# A helical minibinder against lumazine synthase

A tryptophan on a β-strand marked one end of this site on 6,7-dimethyl-8-ribityllumazine synthase from Verrucomicrobiota. The site ran between that strand and a neighbouring helix, ending at a short loop. Structures and binding effects were all computed, with no experiments behind them.

Target sequence: MSSAQPIRPRMVGKATFSFALVASQYNQEYVQGLVTHAHQELNELEPGCTATLVWAPGAFEIPLLAKLVAEKKKYNAILALGVVLQGATAHADLIGRAVTDSLQRISLEYSVPVINEVLLLQNEDQARQRCLELELNRGIEAARAAVSSARTVREIVSKL

Starting binder: DEEERRRRRRLLEEIIRATRRIIREFGELDLRDLRKELRRAERIKRRGDVDNEEELENILDNVKFLGELFKVEEERLRRRRRRRRRRR

A model of the two together, with the target as the first chain:
Amino acid sequence: MSSAQPIRPRMVGKATFSFALVASQYNQEYVQGLVTHAHQELNELEPGCTATLVWAPGAFEIPLLAKLVAEKKKYNAILALGVVLQGATAHADLIGRAVTDSLQRISLEYSVPVINEVLLLQNEDQARQRCLELELNRGIEAARAAVSSARTVREIVSKL
Amino acid sequence: DEEERRRRRRLLEEIIRATRRIIREFGELDLRDLRKELRRAERIKRRGDVDNEEELENILDNVKFLGELFKVEEERLRRRRRRRRRRR
């Protein structure tokens, strides 16, 4: 195929990047803030991208759904979004560690960036600050990491 | 091709219809993003130019995303209303 000639923009029939958001239903007000801000930021950073939202019953189920999403091999990055309030469960640290380890394994197994924003937060004030407000919003940070990682992976793969 | 333009016009009409329905259905929610997508679709309709398939697909994708987002919040609001009635 000739790659030296100018090609019209329709070589790619869909948006340049596709993202999946796997979000916990626990602490839904705050997770919805993460999802909304991440979605808005993805569209600002990559106009024309697509985004798929998948709801998990809770944070512990996010890795299973992320694996199913990764198996589709159509997403350039996966965003895991959740809120676990440490005062609400004695097992918050265990949940966070299990999720983190599983998401990293999925990322390596399927060669896809998995952005972990399953947040272990102390209280609702911190949740509001990180999920609803703009200045320190982890949903916005998740979107930036996802775009940066997706771009890096695509660039490296194109050179190999 | 003219058949593809007709297909895209039908898609645009479905996007507008679906988005308006969602806005009516979830009126208690923050609908700014859905209204933004509706305005995008309505501008395309006024122009009469559906040749940018990527733009139509992005609008459809965003509407689907937002619809999925709002389903969970609607269920939460319905449960809260039912709890208030039972306590009375």
């Amino acid at each position: 195929m000739s790659s030296a000639q100018p090609i019209r923009p329709r070589m790619v029939g869909k948006a340049t990047f596709s993202f999946a958001l796997v979000a916990s239903q626990y602490n839904q007000e705050y997770v919805q803030g993460l999802v909304t801000h991440a979605h808005q930021e993805l569209n600002e950073l990559e106009p024309g991208c697509t985004a798929t939202l998948v709801w998990a019953p809770g944070a512990f189920e996010i890795p299973l759904l992320a694996k199913l999403v990764a198996e589709k091999k159509k997403y350039n990055a996966i965003l895991a979004l959740g809120v676990v309030l440490q005062g609400a469960t004695a097992h918050a640290d265990l949940i966070g560690r299990a999720v983190t380890d599983s998401l990293q394994r999925i990322s390596l197994e399927y060669s896809v960036p998995v952005i972990n924003e399953v947040l272990l937060l102390q209280n609702e004030d911190q949740a509001r600050q990180r999920c609803l407000e703009l200045e320190l919003n982890r949903g916005i940070e998740a979107a930036r990491a996802a775009v940066s990682s997706a771009r890096t992976v695509r660039e490296i793969v194109s050179k190999l | 091709d003219e058949e593809e333009r007709r297909r895209r016009r039908r898609l645009l009409e479905e996007i507008i219809r679906a988005t308006r329905r969602i806005i009516r259905e979830f009126g208690e929610l923050d609908l700014r993003d859905l209204r933004k997508e509706l305005r995008r679709a309505e501008r395309i309709k006024r122009r009469g130019d559906v040749d940018n398939e990527e733009e139509l697909e992005n609008i459809l994708d965003n509407v689907k995303f937002l619809g999925e987002l709002f389903k969970v919040e609607e269920e939460r609001l319905r449960r809260r209303r039912r709890r208030r009635r039972r306590r009375r």

The binder lay against the site mainly through its third helix. Every mutation below was made in the binder, starting from the incumbent, the best design so far.

## N58R + D61S + F65L + E68K

On helix 3, N58, D61 and E68 hydrogen-bonded to the target backbone at C49, A51 and W55, respectively. F65 sat among target L21, V35, H39, A51, T52 and L53. The mutant was predicted to weaken binding and could not be docked reliably. A smaller side chain at 65 may have underfilled that largely nonpolar patch.

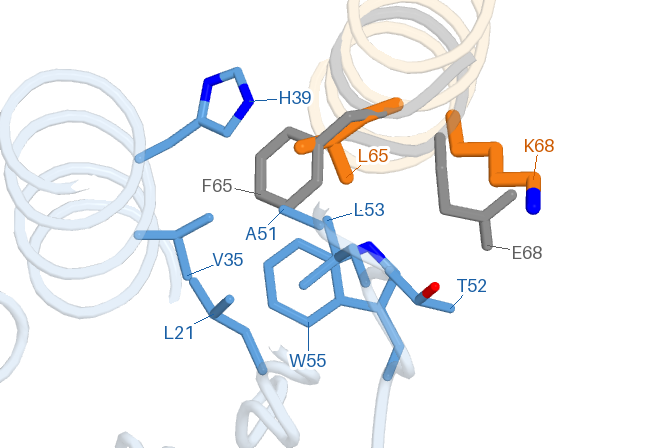
F65L + E68K overlaid on the earlier pose near target V35, H39, L53 and W55, with old side chains gray, new ones orange and target residues blue. Dashes in these pictures mark polar contacts in a single prediction; a bond that most other predictions lack is treated as absent in the text.

## D61P + E68L

Besides their hydrogen bonds, D61 touched target T50, and E68 touched target L53 and W55. The pair was expected to hurt. Its placement was uncertain, perhaps because proline disrupted helix 3.

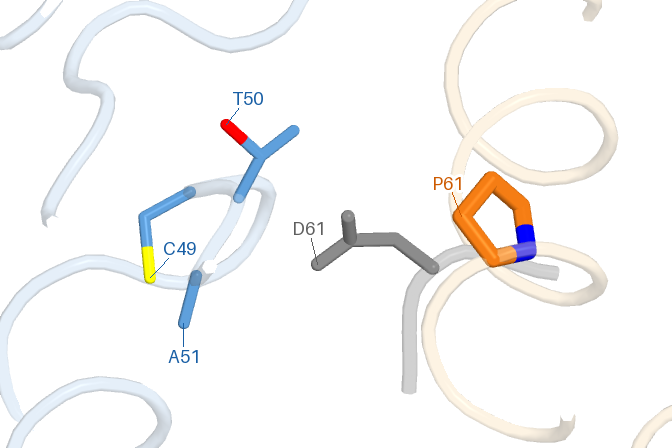
D61P overlaid on the earlier pose beside target C49, T50 and A51.

## E54A + E55Y + E68D + E73Q

Along helix 3, E54 grazed target G48, E55 had no lasting partner, E68 lay against the strand, and E73 brushed target Q28 and Q32. This mutant was a better predicted binder and became the incumbent.

Q73 hydrogen-bonded to target Q32, while D68 kept the L53 contact and the W55 backbone bond. Binder V72 reached target Q25, N58 lost its bond, and A54 and Y55 made no consistent contact. The amide at 73, able to both donate and accept hydrogen bonds, may have contributed, as may the reduced negative charge.

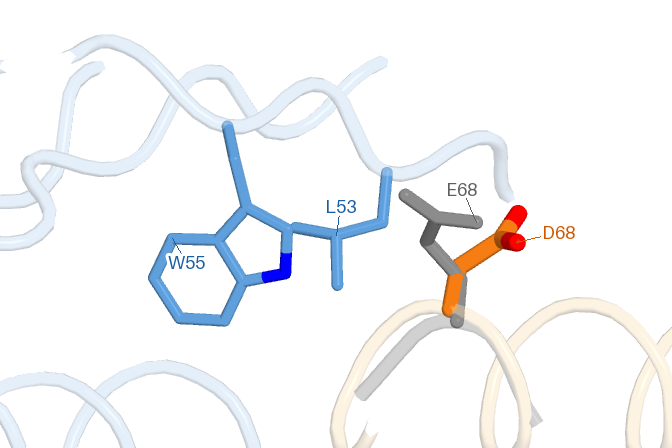
E68D beside target L53 and W55.

## N52S + A54V + D61E + L69I

Binder N52, in a loop, and A54 were free of the target. D61 met target T50 and A51, and L69 rested on target Q32, V35, L53 and W55. Predicted binding weakened sharply, and no dependable complex emerged. Isoleucine and valine branch near the backbone, which may have suited the helix poorly.

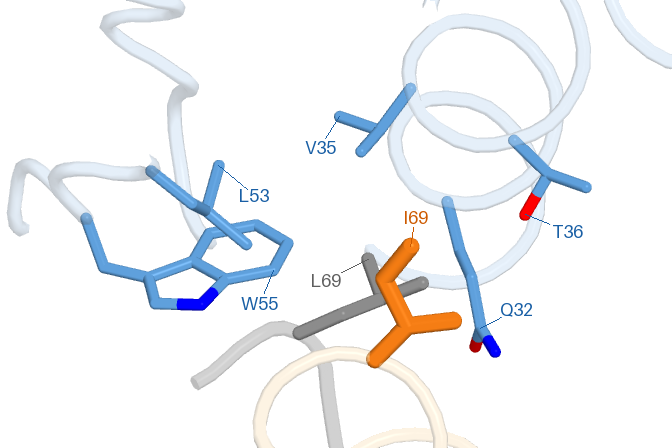
L69I among target Q32, V35, T36, L53 and W55.

## N58S + D61E + V72P

N58 now only skimmed target N43, G48 and C49. D61 held the strand, and V72 touched target Q25, Q28 and W55. The result was a poorer predicted binder. S58 grazed G48, E61 disengaged, and P72 kept only Q28 and W55, although binder Q73 gained a bond to Q28. The lost strand contact or a proline-distorted helix could have been responsible.

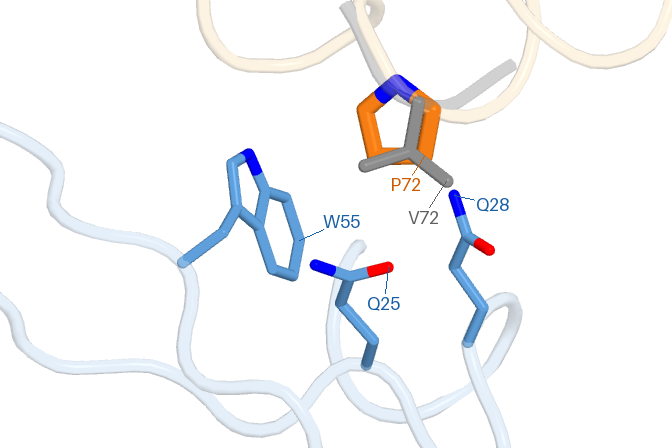
V72P near target Q25, Q28 and W55.

## Y55H + L69I + R76Y

Binder Y55 had no regular partner, L69 bridged the target's helix and strand, and R76 brushed target Q28. These mutations were expected to hurt badly, leaving the binding mode unresolved. L69I had now appeared in another steep decline, suggesting that leucine's shape mattered, though it was never tested alone.

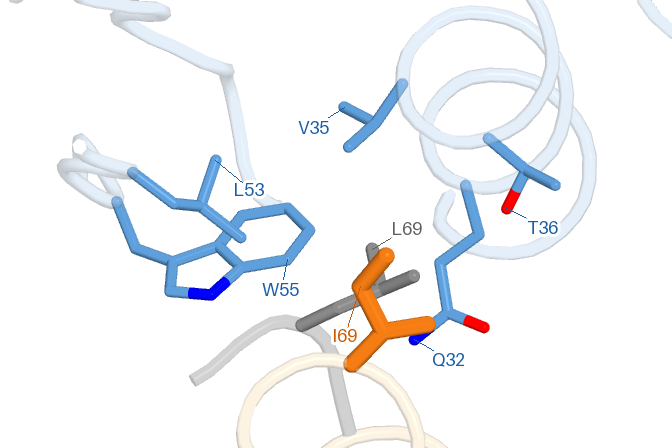
L69I facing target Q32, V35, T36, L53 and W55.

## F26Y + D61E

F26 occupied a binder loop without lasting target contact, while D61 bonded to the backbone of target A51. The mutant was a much poorer predicted binder. With no trustworthy placement, contacts could not explain why.

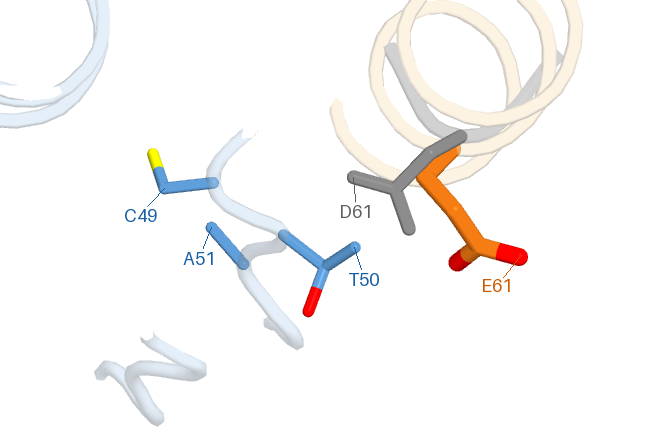
D61E beside target C49, T50 and A51.

## F65L + L66P + D68E + L69E

F65 and L69 covered the nonpolar patch, L66 grazed target H39, and D68 met target L53 and W55. A large loss of binding was predicted, and docking was inconclusive. A mid-helix proline, a smaller residue at 65 and a charge facing hydrophobic side chains were all plausible causes.

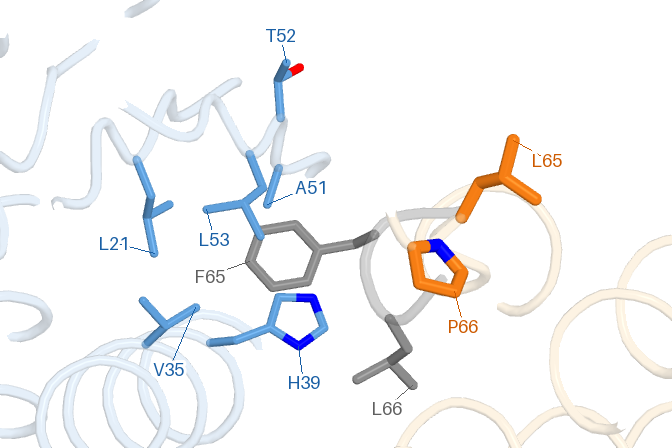
F65L + L66P overlaid on the earlier pose near target L21, V35, H39 and L53.

## Y55M + V72A

Binder Y55 was unpartnered, and V72 lay against target Q25, Q28 and W55. Predicted binding was essentially unchanged, so the incumbent stayed.

M55 found no partner, and A72 kept only target W55. Binder D68 lost its strand contacts and Q73 its Q32 bond, but N58 bonded to target C49 and N62 to target N43. Gains at one end may have offset losses at the other.

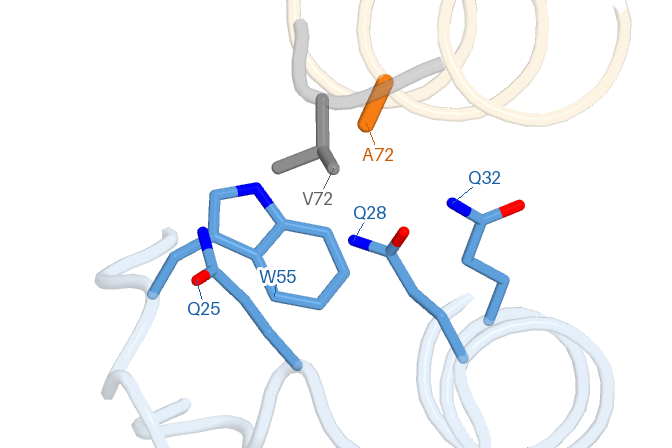
V72A near target Q25, Q28, Q32 and W55.

## D33E + Y55L

D33, on helix 2, touched and hydrogen-bonded to target Q40, while binder Y55 remained unengaged. The change was predicted to weaken binding.

E33 still touched Q40 but lost the bond, and L55 made no stable contact. Binder N58 and N62 gained the same bonds as before, while D68 left the strand and V72 left target Q25. Aspartate's shorter reach may have fitted Q40 better.

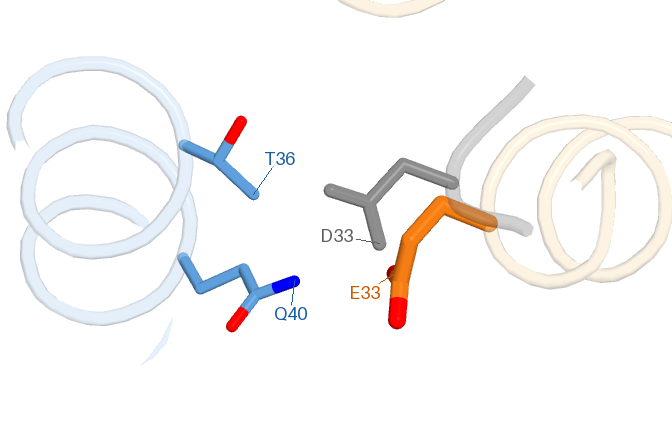
D33E beside target T36 and Q40.

## D61E + F70Y

D61 engaged target T50 and A51, and F70, also on helix 3, skimmed target Q32. The mutant was expected neither to help nor to hurt and was not kept.

E61 retained T50 without the A51 bond, and Y70 had no steady partner. Binder N58 and N62 again gained bonds, while D68 lost its bond and V72 its Q25 contact. Glutamate at 61 was thus tolerable here, casting suspicion on its companions in the earlier declines.

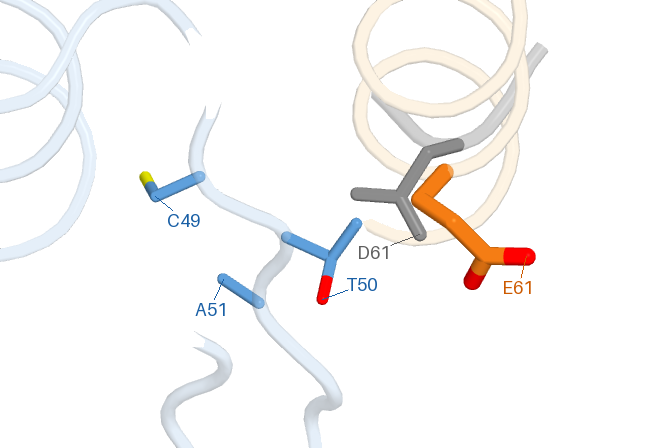
D61E next to target C49, T50 and A51.

## Y55N + Q73M

Binder Y55 lacked a consistent contact, and Q73 hydrogen-bonded to target Q32. Binding was predicted to be far weaker, with no reliable placement. Methionine could not replace the amide's bond, but V72A's mutant had lost that bond without penalty, so the explanation was incomplete.

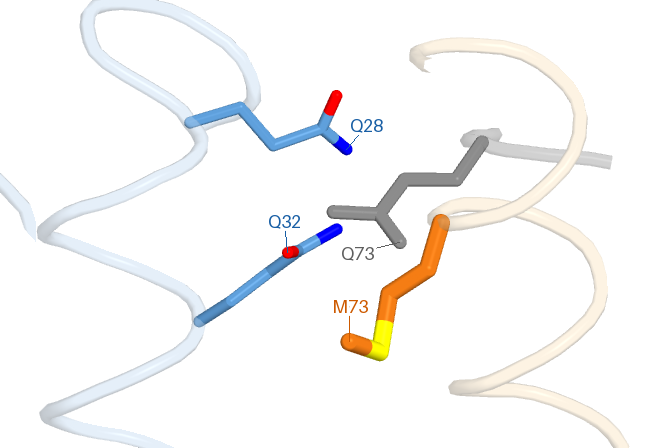
Q73M near target Q28 and Q32.

## N58L + D61Y + F65Y + V72T

N58 skirted the target loop, D61 bonded to the strand, F65 filled the patch, and V72 touched target Q25, Q28 and W55. This set was expected to hurt greatly and gave no credible complex. Extra bulk at 61 or a buried hydroxyl at 65 may have interfered.

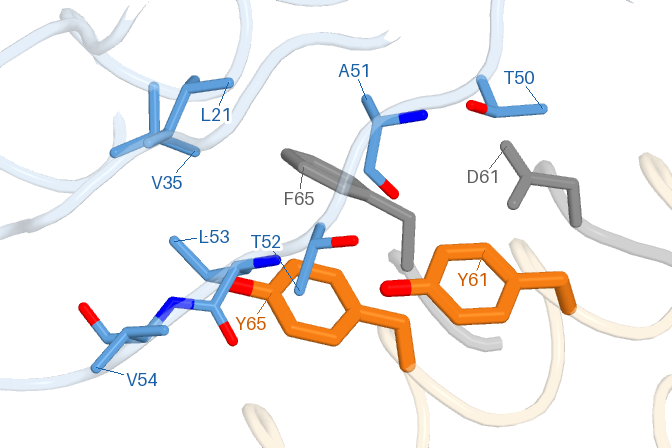
F65Y + D61Y overlaid on the earlier pose near target L21, V35, T50, A51 and L53.

## T19A + E37F + N58S

T19 on helix 1 and E37 on helix 2 had no lasting target contacts, and N58 only brushed target N43, G48 and C49. The mutant was predicted to strengthen binding and took over as incumbent.

The binder shifted. S58 bonded to the backbone of target G48 and C49, and binder N62 gained bonds to target N43 and C49. Binder F37 and L66 met target H39, while A19 stayed clear. D68 left the strand, and L69 lost target L53. Serine's short hydroxyl plausibly suited the loop, but it had formed no such bonds alongside D61E + V72P, so context seemed to matter.

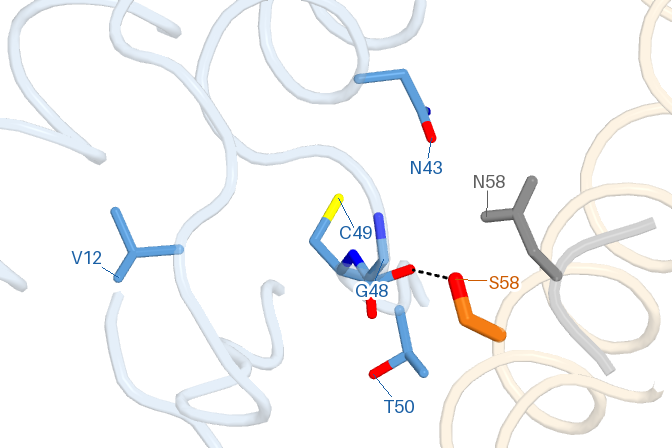
N58S beside target N43, G48, C49 and T50.

## R76L + R80K

Farther along helix 3, R76 now rested on target Q28 and E29, while R80 had no steady contact. This was a far better predicted binder, and both mutations were kept.

L76 touched the same residues, K80 remained free, and binder Q73 gained bonds to target Q32 and T36. Leucine may have covered the hydrocarbon portions of Q28 and E29 more snugly than flexible arginine, although its effect was not separated from R80K.

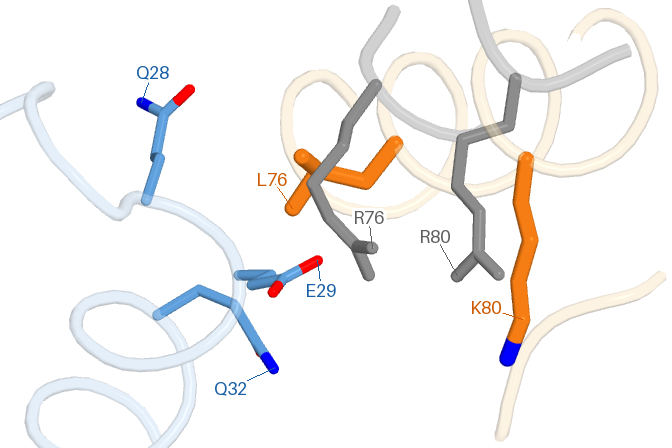
R76L + R80K near target Q28, E29 and Q32.

## What the predictions favored

The last mutant was best overall, a far better predicted binder than the start, with a confidently modelled interface. It carried T19A + E37F + E54A + E55Y + N58S + E68D + E73Q + R76L + R80K.

Final binder: DEEERRRRRRLLEEIIRAARRIIREFGELDLRDLRKFLRRAERIKRRGDVDNEAYLESILDNVKFLGDLFKVQEELLRRKRRRRRRRR

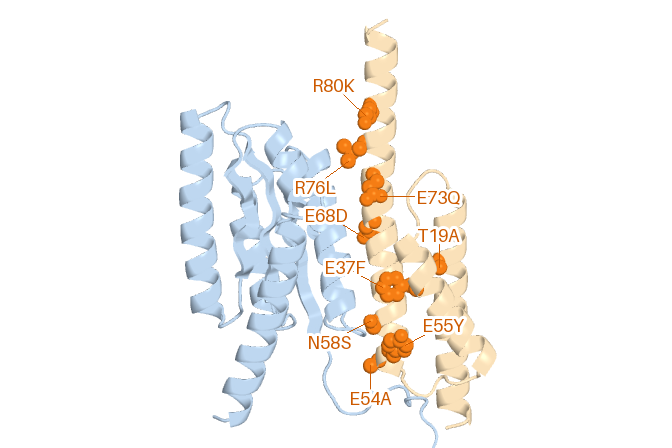
The final complex, with the target pale blue, the binder pale orange and side chains differing from the start as orange spheres.

The predictions favored a helix with a hydrophobic centre. Binder F65 filled the patch around target L21, V35, H39 and L53, flanked by L66 on target H39 and L69 on target V35 and T36. Farther along, nonpolar V72 covered target Q28 and W55, and L76 covered target Q28 and E29.

Around that centre, the models favored compact hydrogen-bonding side chains. Binder S58 and D61 met exposed target backbone at G48, C49 and A51, with binder Y55 resting on G48. Binder N62 bonded to target H39, N43 and C49, Q73 to target Q32 and T36, and D33 to target Q40.

Because mutations always came in groups, the cautions were inferences. The predictions disfavored mutants that put proline in helix 3, replaced F65 or L69, lengthened D33, or removed the amide at 73.